# Computational notebook: a minibinder against a DUF4224 domain-containing protein

The target is a DUF4224 domain-containing protein from Gammaproteobacteria, possibly one domain of it: MLSTFLTREELVQLTGAKIRTSQLKQLALQGFDFVIGRDGHPRVLRSAVEQRLGITKSRKVDKEPILFDNVGGNENG

The starting design, an 83-residue minibinder and the first current lead: SLYYEEKDENGRLYRFLRESKKGNEYLIMAILMRKPNDPNDPGNWLIMIFREEGDYYVLKRTYRVPATYLSEGDLPKITVIDQ

Modelled complex:
Amino acid sequence: MLSTFLTREELVQLTGAKIRTSQLKQLALQGFDFVIGRDGHPRVLRSAVEQRLGITKSRKVDKEPILFDNVGGNENG
Amino acid sequence: SLYYEEKDENGRLYRFLRESKKGNEYLIMAILMRKPNDPNDPGNWLIMIFREEGDYYVLKRTYRVPATYLSEGDLPKITVIDQ
């Protein structure tokens, strides 16, 4: 049975981590594409892993910056 | 804005901030990146902004901000400017 997203065990194997925040860190630092579910857990598409580990890597950084809203424009709120 | 904190196995602080802007839901994740056991390294924040698209939050922006510029107490003030 193949799901759209990696299973919990597959995600542990991919990231080397069992803890959600460690998984998020590893996915972010290694540049894997992932989404975050409403429960806060990372979800990695099986196809994204297959594509990354196959022949083609389609990784590009976003070009359109979001202006960093400097601490709400007021230091104490 | 709704947010919560979690730590990983190494005690790093992760913050999740939810924000609604112009009908969009955003999740802001901040990770403190600093050398372990180095009190002189203030570190850098890795800030990732996700937008809700369907049932998932999709990464839209990543920023790196020196921790000397943005303290832990400033994280709840981060807001999304959607263009």

Every structure and every effect on binding below is computed: reasonable guesses from a structure prediction model, with nothing measured.

Step 1. Three substitutions are made together: E6→D on the binder's first strand, and L46→D and F50→I on its fourth. In the starting design E6 rests against the target's T21, L46 only grazes the target's A28 and L29, and F50 lies against the target's F34 and I36. Predicted affinity falls, and the starting design remains the current lead. The model gives no placement reliable enough to read the new contacts. A likely contributor is the acid at 46, which puts a charge where a greasy side chain sat near A28, but the three substitutions can't be separated.

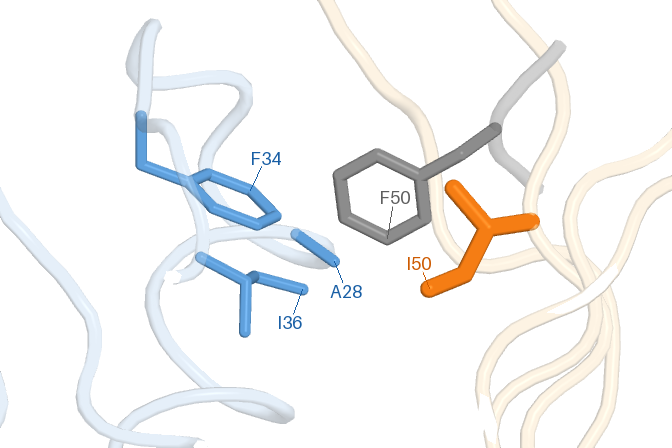
F50→I in close-up, with the old side chain gray, the new one orange, and the target's A28, F34 and I36 blue. Here and below, any dashes link polar atoms that lie close in one sampled model; some don't hold up in repeat predictions, and the text doesn't count them.

Step 2. E9→P falls in a binder loop and M29→E in the middle of the third strand. E9 has no lasting contact with the target, while M29 lies against the target's L24. The pair is predicted to be tolerated, with affinity about level, so the current lead stays as it was. Neither new side chain holds a steady contact, and the binder shifts on the target. After the shift, the binder's E19 forms a salt bridge with the target's R20, Y26 meets I36 and I28 meets F34, while F16 loses L24 and R12 moves away from K25. These gains may offset the lost methionine contact.

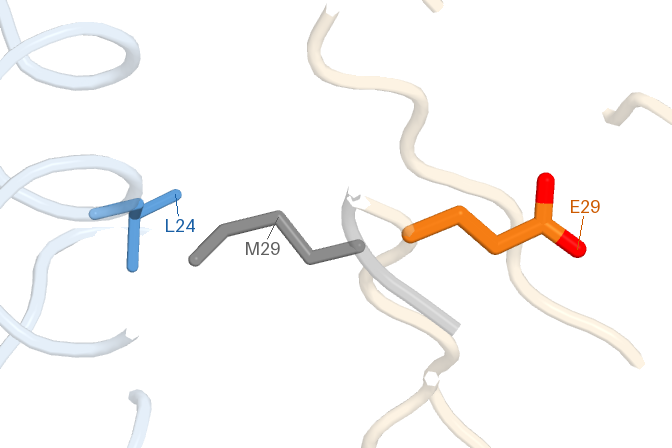
M29→E in close-up, with the target's L24.

Step 3. A single substitution, Y57→V, sits on the binder's fifth strand. The backbone of Y57 hydrogen-bonds to the backbone of the target's I36, joining the two proteins strand to strand. Valine is predicted to be damaging here, and the current lead is kept. No dependable pose comes back, so the fate of that hydrogen bond is unknown. Valine has a backbone that could make the same bond, so the recorded contact doesn't explain the loss; the missing aromatic bulk may matter.

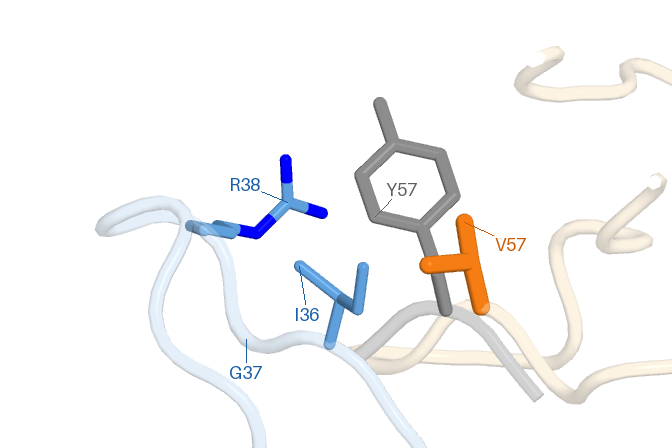
Y57→V in close-up, with the target's I36, G37 and R38.

Step 4. T79→E changes a loop near the end of the binder, where T79 has no steady contact with the target. Predicted affinity hardly moves, and the lead doesn't change. The glutamate finds no lasting partner either, although the binder settles in a slightly shifted pose. A position away from the interface probably has little direct say in binding, even when the new residue is charged.

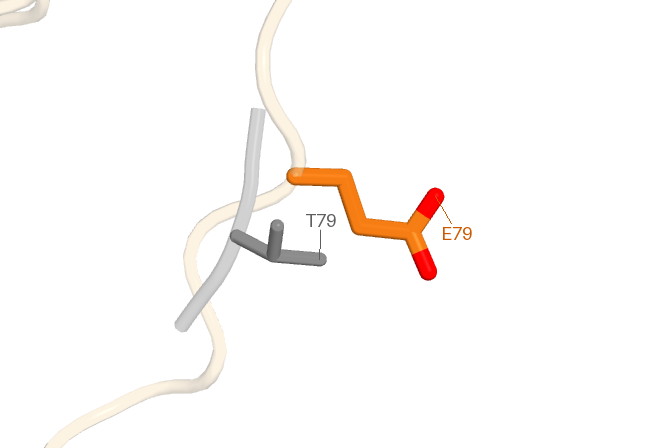
T79→E in close-up, the old binder laid onto the new pose, with no target residue close enough to be drawn.

Step 5. The fifth strand is changed again at the same place, now with Y57→P. As before, the old residue's contribution is the backbone-to-backbone hydrogen bond with the target's I36. Predicted affinity falls, and Y57 stays in the lead. The new pose is too uncertain to interpret. Proline fits poorly into strand hydrogen bonding, which could contribute, but valine at this position also scores worse without that handicap, so it may not be the whole story.

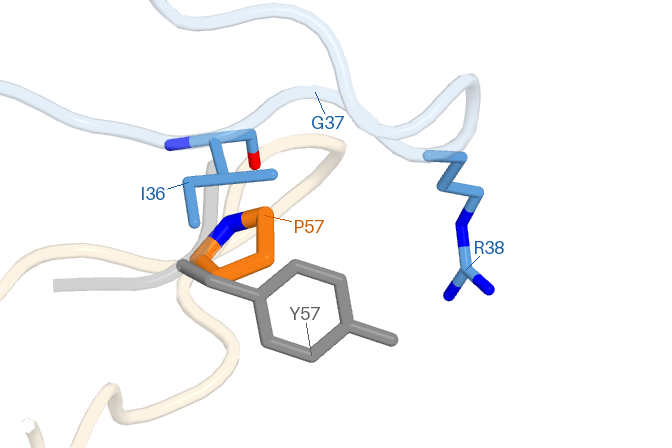
Y57→P in close-up, with the target's I36, G37 and R38.

Step 6. Two conservative substitutions come together: E5→D on the first strand and R51→K on the fourth. Each keeps its charge, and neither old residue holds a steady contact with the target. The pair is predicted to be advantageous, so both are carried forward into a new current lead. D5 and K51 touch nothing lasting themselves, but the pose shifts: the binder's I49 now meets the target's I66, and R12 no longer sits near the target's K25. Easing that repulsion between like charges may help, though the contacts don't show which substitution matters.

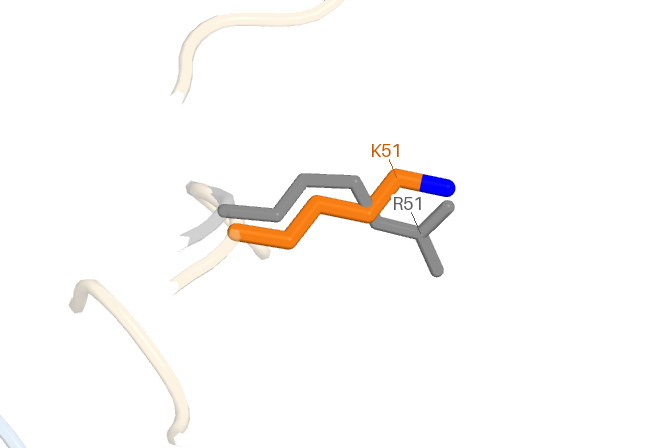
R51→K in close-up, with no target residue close enough to be drawn.

Step 7. Two phenylalanines become tyrosines, F16→Y on the second strand and F50→Y on the fourth. In the current lead F16 has no steady target contact, while F50 lies against the target's F34 and I36. Predicted affinity falls steeply, and both phenylalanines remain. The model can't place this version with confidence, so there are no new contacts to compare. The likelier source of trouble is position 50, where tyrosine brings a polar hydroxyl to a greasy contact, but F16→Y isn't ruled out.

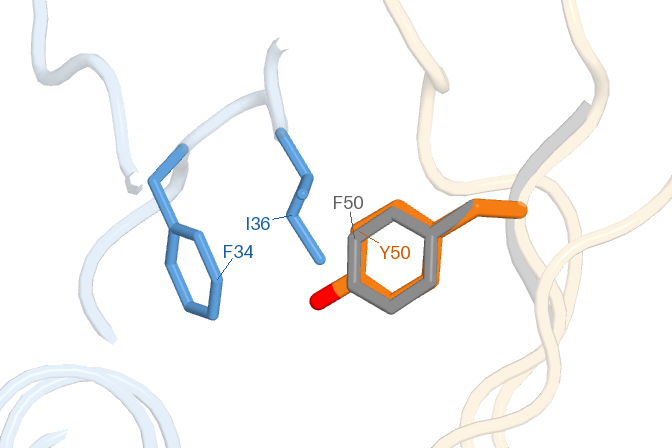
F50→Y in close-up, with the target's F34 and I36.

Step 8. Three substitutions are combined: N10→E in a loop, F16→R on the second strand and E52→L on the fourth. N10 just reaches the target's K25, F16 has no lasting contact, and E52 brushes the target's R38. Together they are predicted to be tolerated, with no clear change in affinity, and the lead stands. E10 now forms a salt bridge with K25, L52 rests more firmly on R38, and R16 touches nothing steady. The opposite charges of E10 and K25 suit each other, yet the new bridge brings no net gain in this company. The binder's R61 also loses the target's E64 as the pose shifts.

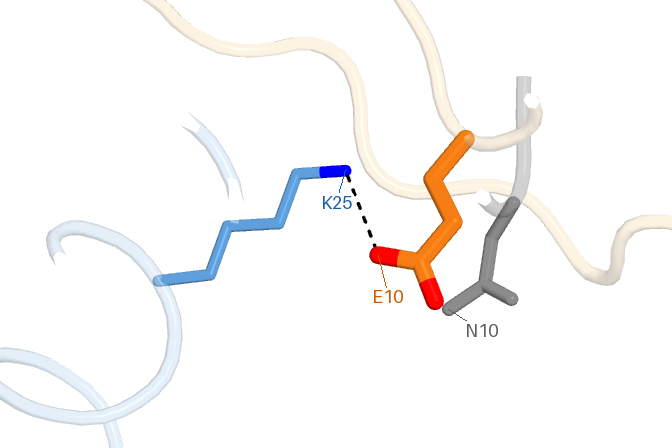
N10→E in close-up, with the target's K25.

Step 9. K7→R is on the first strand and Y63→F at the far end of the fifth. K7 has no steady target contact; Y63 lies against the target's I66. The pair is predicted to be damaging, and the lead is unchanged. F63 loses I66, and R7 gains nothing. With the shift in pose, the binder's L46 leaves the target's A28, I49 leaves I66, R61 leaves E64, and R12 returns to the neighborhood of K25. Losing greasy contacts while bringing like charges together plausibly accounts for the fall, whichever substitution sets it off.

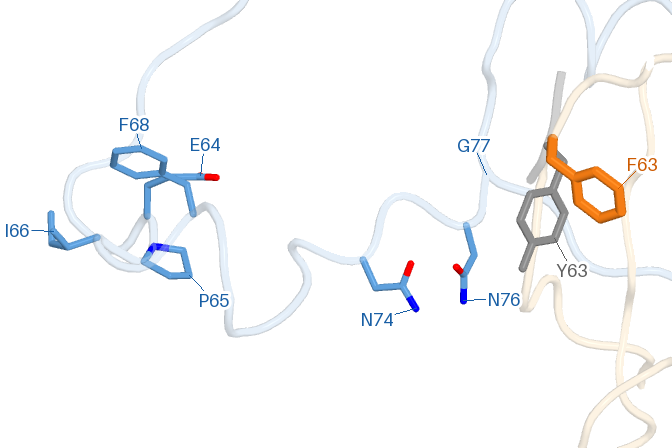
Y63→F in close-up, with the target's E64, P65, I66, F68, N74, N76 and G77.

Step 10. Position 63 changes again, this time as Y63→M, alongside I81→T in the loop near the binder's end. Y63 touches the target's I66 and I81 touches its L67. Predicted affinity stays about where it was, so neither substitution is adopted. Both contacts disappear, as does the one between the binder's I78 and the target's F68, while M33 gains the target's K25. The contacts around the target's I66 to F68 may therefore count for little, or the gain at M33 may make up for them.

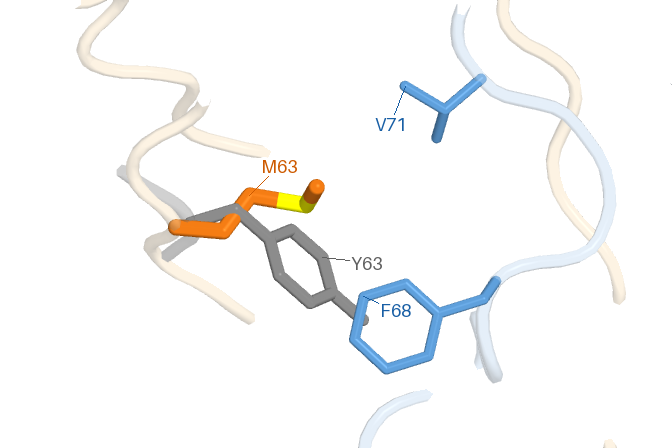
Y63→M in close-up, the old binder laid onto the new pose, with the target's F68 and V71.

Step 11. The substitutions are I31→D on the third strand, with Y56→T and R61→M on the fifth. I31 lies against the target's K25; Y56 reaches F5, V35 and R43; R61 lies along D62, E64 and I66. The trio is predicted to be strongly damaging, and the lead keeps all three original residues. No trustworthy pose is available for the new version. Threonine is much smaller than tyrosine and can't cover the same surface, which is one probable cost, but the blame can't be divided among the three.

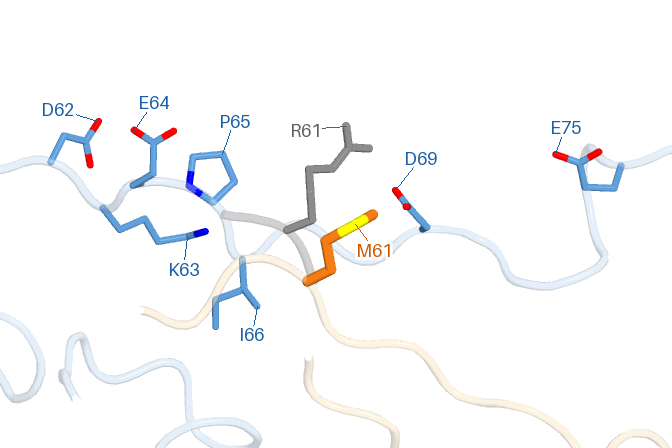
R61→M in close-up, with the target's D62, K63, E64, P65, I66, D69 and E75.

Step 12. K7→V on the first strand is paired with R34→K in a loop. Neither old residue makes steady contact with the target. Even so, predicted affinity falls, and the current lead remains. V7 and K34 also stay out of contact; elsewhere the binder's E6 gains a hydrogen bond to the target's T21, and R61 loses E64. These small exchanges don't explain the result.

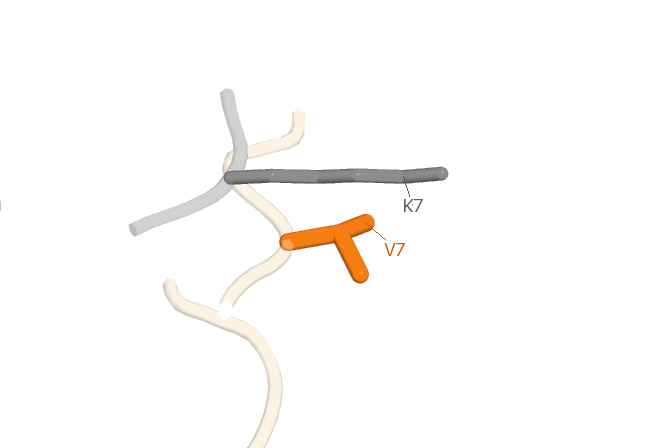
K7→V in close-up, with no target residue close enough to be drawn.

Step 13. M29→E returns, now alone and in the current lead rather than the starting design. M29 again lies against the target's L24. This time the substitution is predicted to be damaging, and methionine stays. The glutamate makes no steady contact and the binder adopts a different pose, which limits any residue-by-residue comparison. Swapping a greasy side chain for a charged one beside a leucine is a plausible cost, although with E9→P in the earlier background it made little difference.

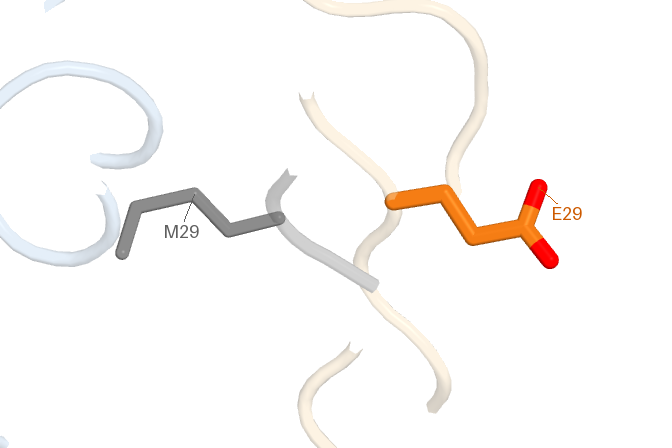
M29→E in close-up, the old binder laid onto the new pose, with no target residue close enough to be drawn.

Step 14. Y14→W on the second strand, L46→R on the fourth and R61→E on the fifth are made together. Y14 has no steady contact in the lead, L46 lies against the target's A28, and R61 meets D62, E64 and I66. Predicted affinity falls, so none is kept. W14 does cover the target's T21 and K25, and the side chain of R46 hydrogen-bonds to the backbone of A28, but E61 holds nothing. The binder's I31 also loses K25, and I49 loses I66. An acid at 61, near the target's own acids, is a likely penalty, one that the added tryptophan contacts don't repay.

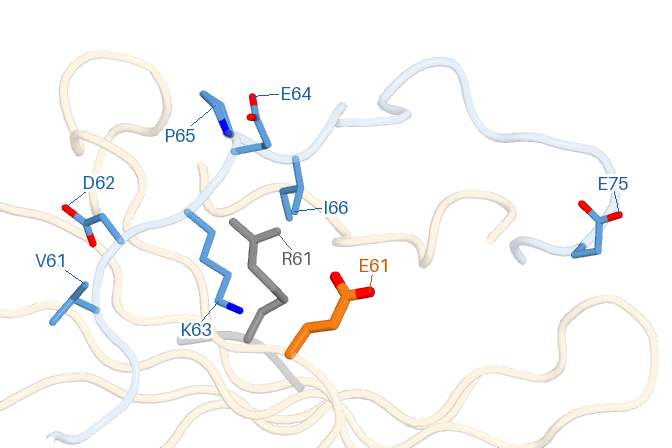
R61→E in close-up, with the target's V61, D62, K63, E64, P65, I66 and E75.

Step 15. L46→P on the fourth strand, R61→K on the fifth and L70→I in a loop form the next set. L46 rests on the target's A28, R61 on D62, E64 and I66, and L70 on V71. The set is predicted to be damaging, and the lead carries on unchanged. The new pose is too doubtful for its contacts to be read. Proline tends to disrupt strands, so L46→P is the prime suspect; R61→K at least preserves the positive charge, and L70→I is a mild change.

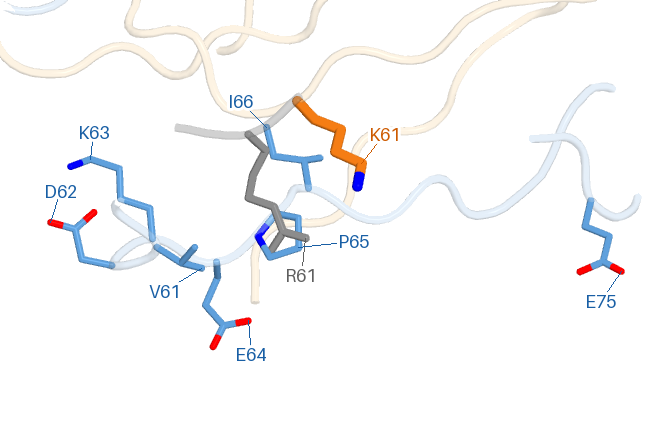
R61→K in close-up, with the target's V61, D62, K63, E64, P65, I66 and E75.

Step 16. I31→H stands alone, in the middle of the third strand. I31 lies against the target's K25. Predicted affinity falls, and isoleucine is retained. H31 still covers K25 and even adds a hydrogen bond to it, while the binder's Y14 and M33 also reach that lysine. Against this, L27 loses the target's I36 and R12 comes back near K25. The extra hydrogen bond evidently doesn't compensate, perhaps because histidine is more polar than the isoleucine it replaces.

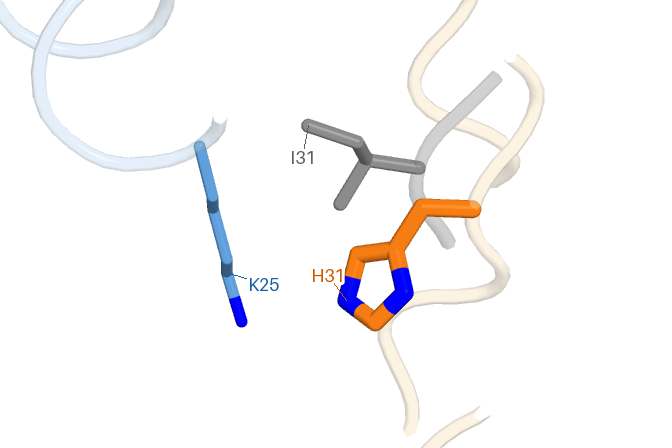
I31→H in close-up, with the target's K25.

Step 17. Three charged residues change: E6→D and K7→D on the first strand, and E19→R on the second. In the lead E6 forms a salt bridge with the target's R20, while K7 and E19 have no steady partner. The trio is predicted to be advantageous, and all three substitutions enter a new current lead. None of the new side chains makes a lasting contact, and the E6 salt bridge is gone. Instead, the binder's L13 covers R20, L46 reaches K25, and the backbone of L59 hydrogen-bonds to that of the target's F34. Replacing a lysine with an acid near a basic patch may help, but the trio can't be untangled.

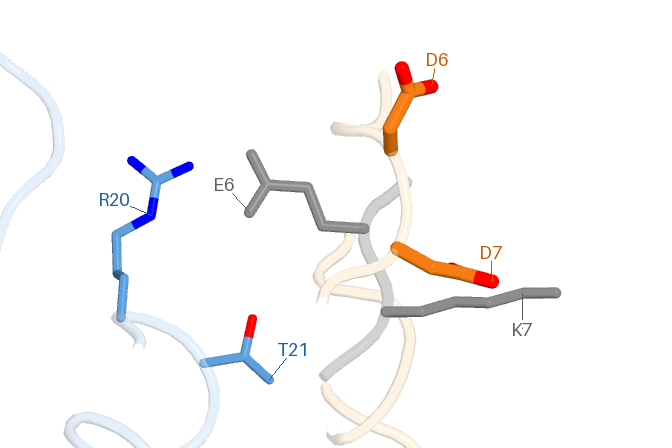
E6→D and K7→D in close-up, with the target's R20 and T21.

Step 18. D55→P lies in the loop leading into the fifth strand, and Y56→R begins that strand. D55 only skims the target's G37 and R38; Y56 lies against F5, V35 and G37. Predicted affinity drops sharply, and the lead is untouched. The model finds no convincing pose for the pair. Arginine would bring positive charge close to the target's R38 and R43 in place of an aromatic ring, a plausible reason, though D55→P may share the blame.

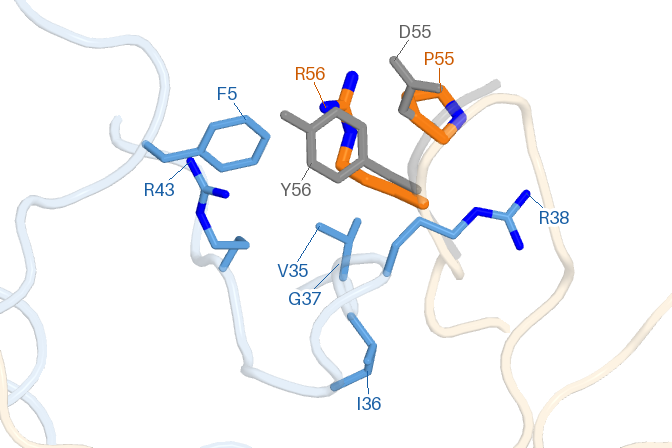
Y56→R and D55→P in close-up, with the target's F5, V35, I36, G37, R38 and R43.

Step 19. T62→V is a single substitution near the end of the fifth strand. T62 scarcely meets the target's A28. Predicted affinity rises, and V62 is carried forward. Valine now rests firmly against A28, and with a small shift in pose the binder's M48 reaches the target's L24. Valine is about the size of threonine but lacks its hydroxyl, so it likely suits this greasy spot better.

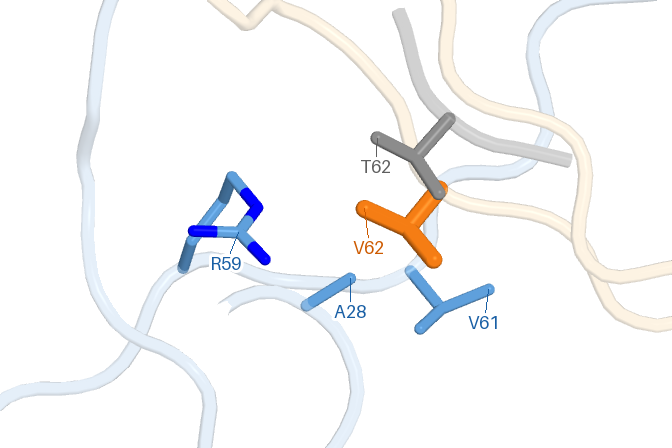
T62→V in close-up, with the target's A28, R59 and V61.

The overall best design is this last lead, predicted to bind far better than the start. It carries E5→D, E6→D, K7→D, E19→R, R51→K and T62→V: SLYYDDDDENGRLYRFLRRSKKGNEYLIMAILMRKPNDPNDPGNWLIMIFKEEGDYYVLKRVYRVPATYLSEGDLPKITVIDQ

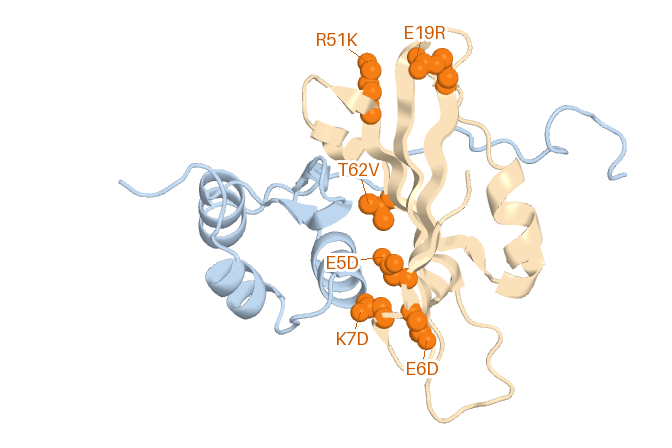
The whole final complex, target pale blue and binder pale orange, with the side chains that differ from the start as orange spheres.

What this target wants from a binder, as far as the predictions go, is a greasy sheet face laid over its helices and paired with its strand. Around the target's L24, K25 and A28, they favor nonpolar side chains at binder positions 29, 31, 46, 48 and 62. T62→V is the cleanest evidence, since it was made alone. I31→H alone is unfavorable despite its new hydrogen bond, and every set containing a replacement for L46 scores worse. M29→E is less settled: neutral alongside E9→P, worse alone.

Along the target's F34, V35 and I36, the predictions favor keeping F50, Y56 and Y57. Both sole replacements of Y57 are unfavorable, while the case for F50 and Y56 rests on combined substitutions. Backbone pairing from Y57 and L59 joins the two proteins here, and a proline in this stretch looks risky.

The target's R20 and K25 make its helical side basic. In the final model D5 forms a salt bridge with R20, and the acids at 5, 6 and 7 all arrived in favorable sets. Acids at the rim therefore look sensible, but not automatically rewarding: E10 bridges K25 without a net gain. Acids don't belong in the greasy center, and extra positive charge near R20, K25, R38 or R43 is best avoided, even though the final model tolerates R15 near R20.

Contacts with the target's tail, around I66 to F68, seem the least dependable guide: losing them accompanies both neutral and unfavorable outcomes.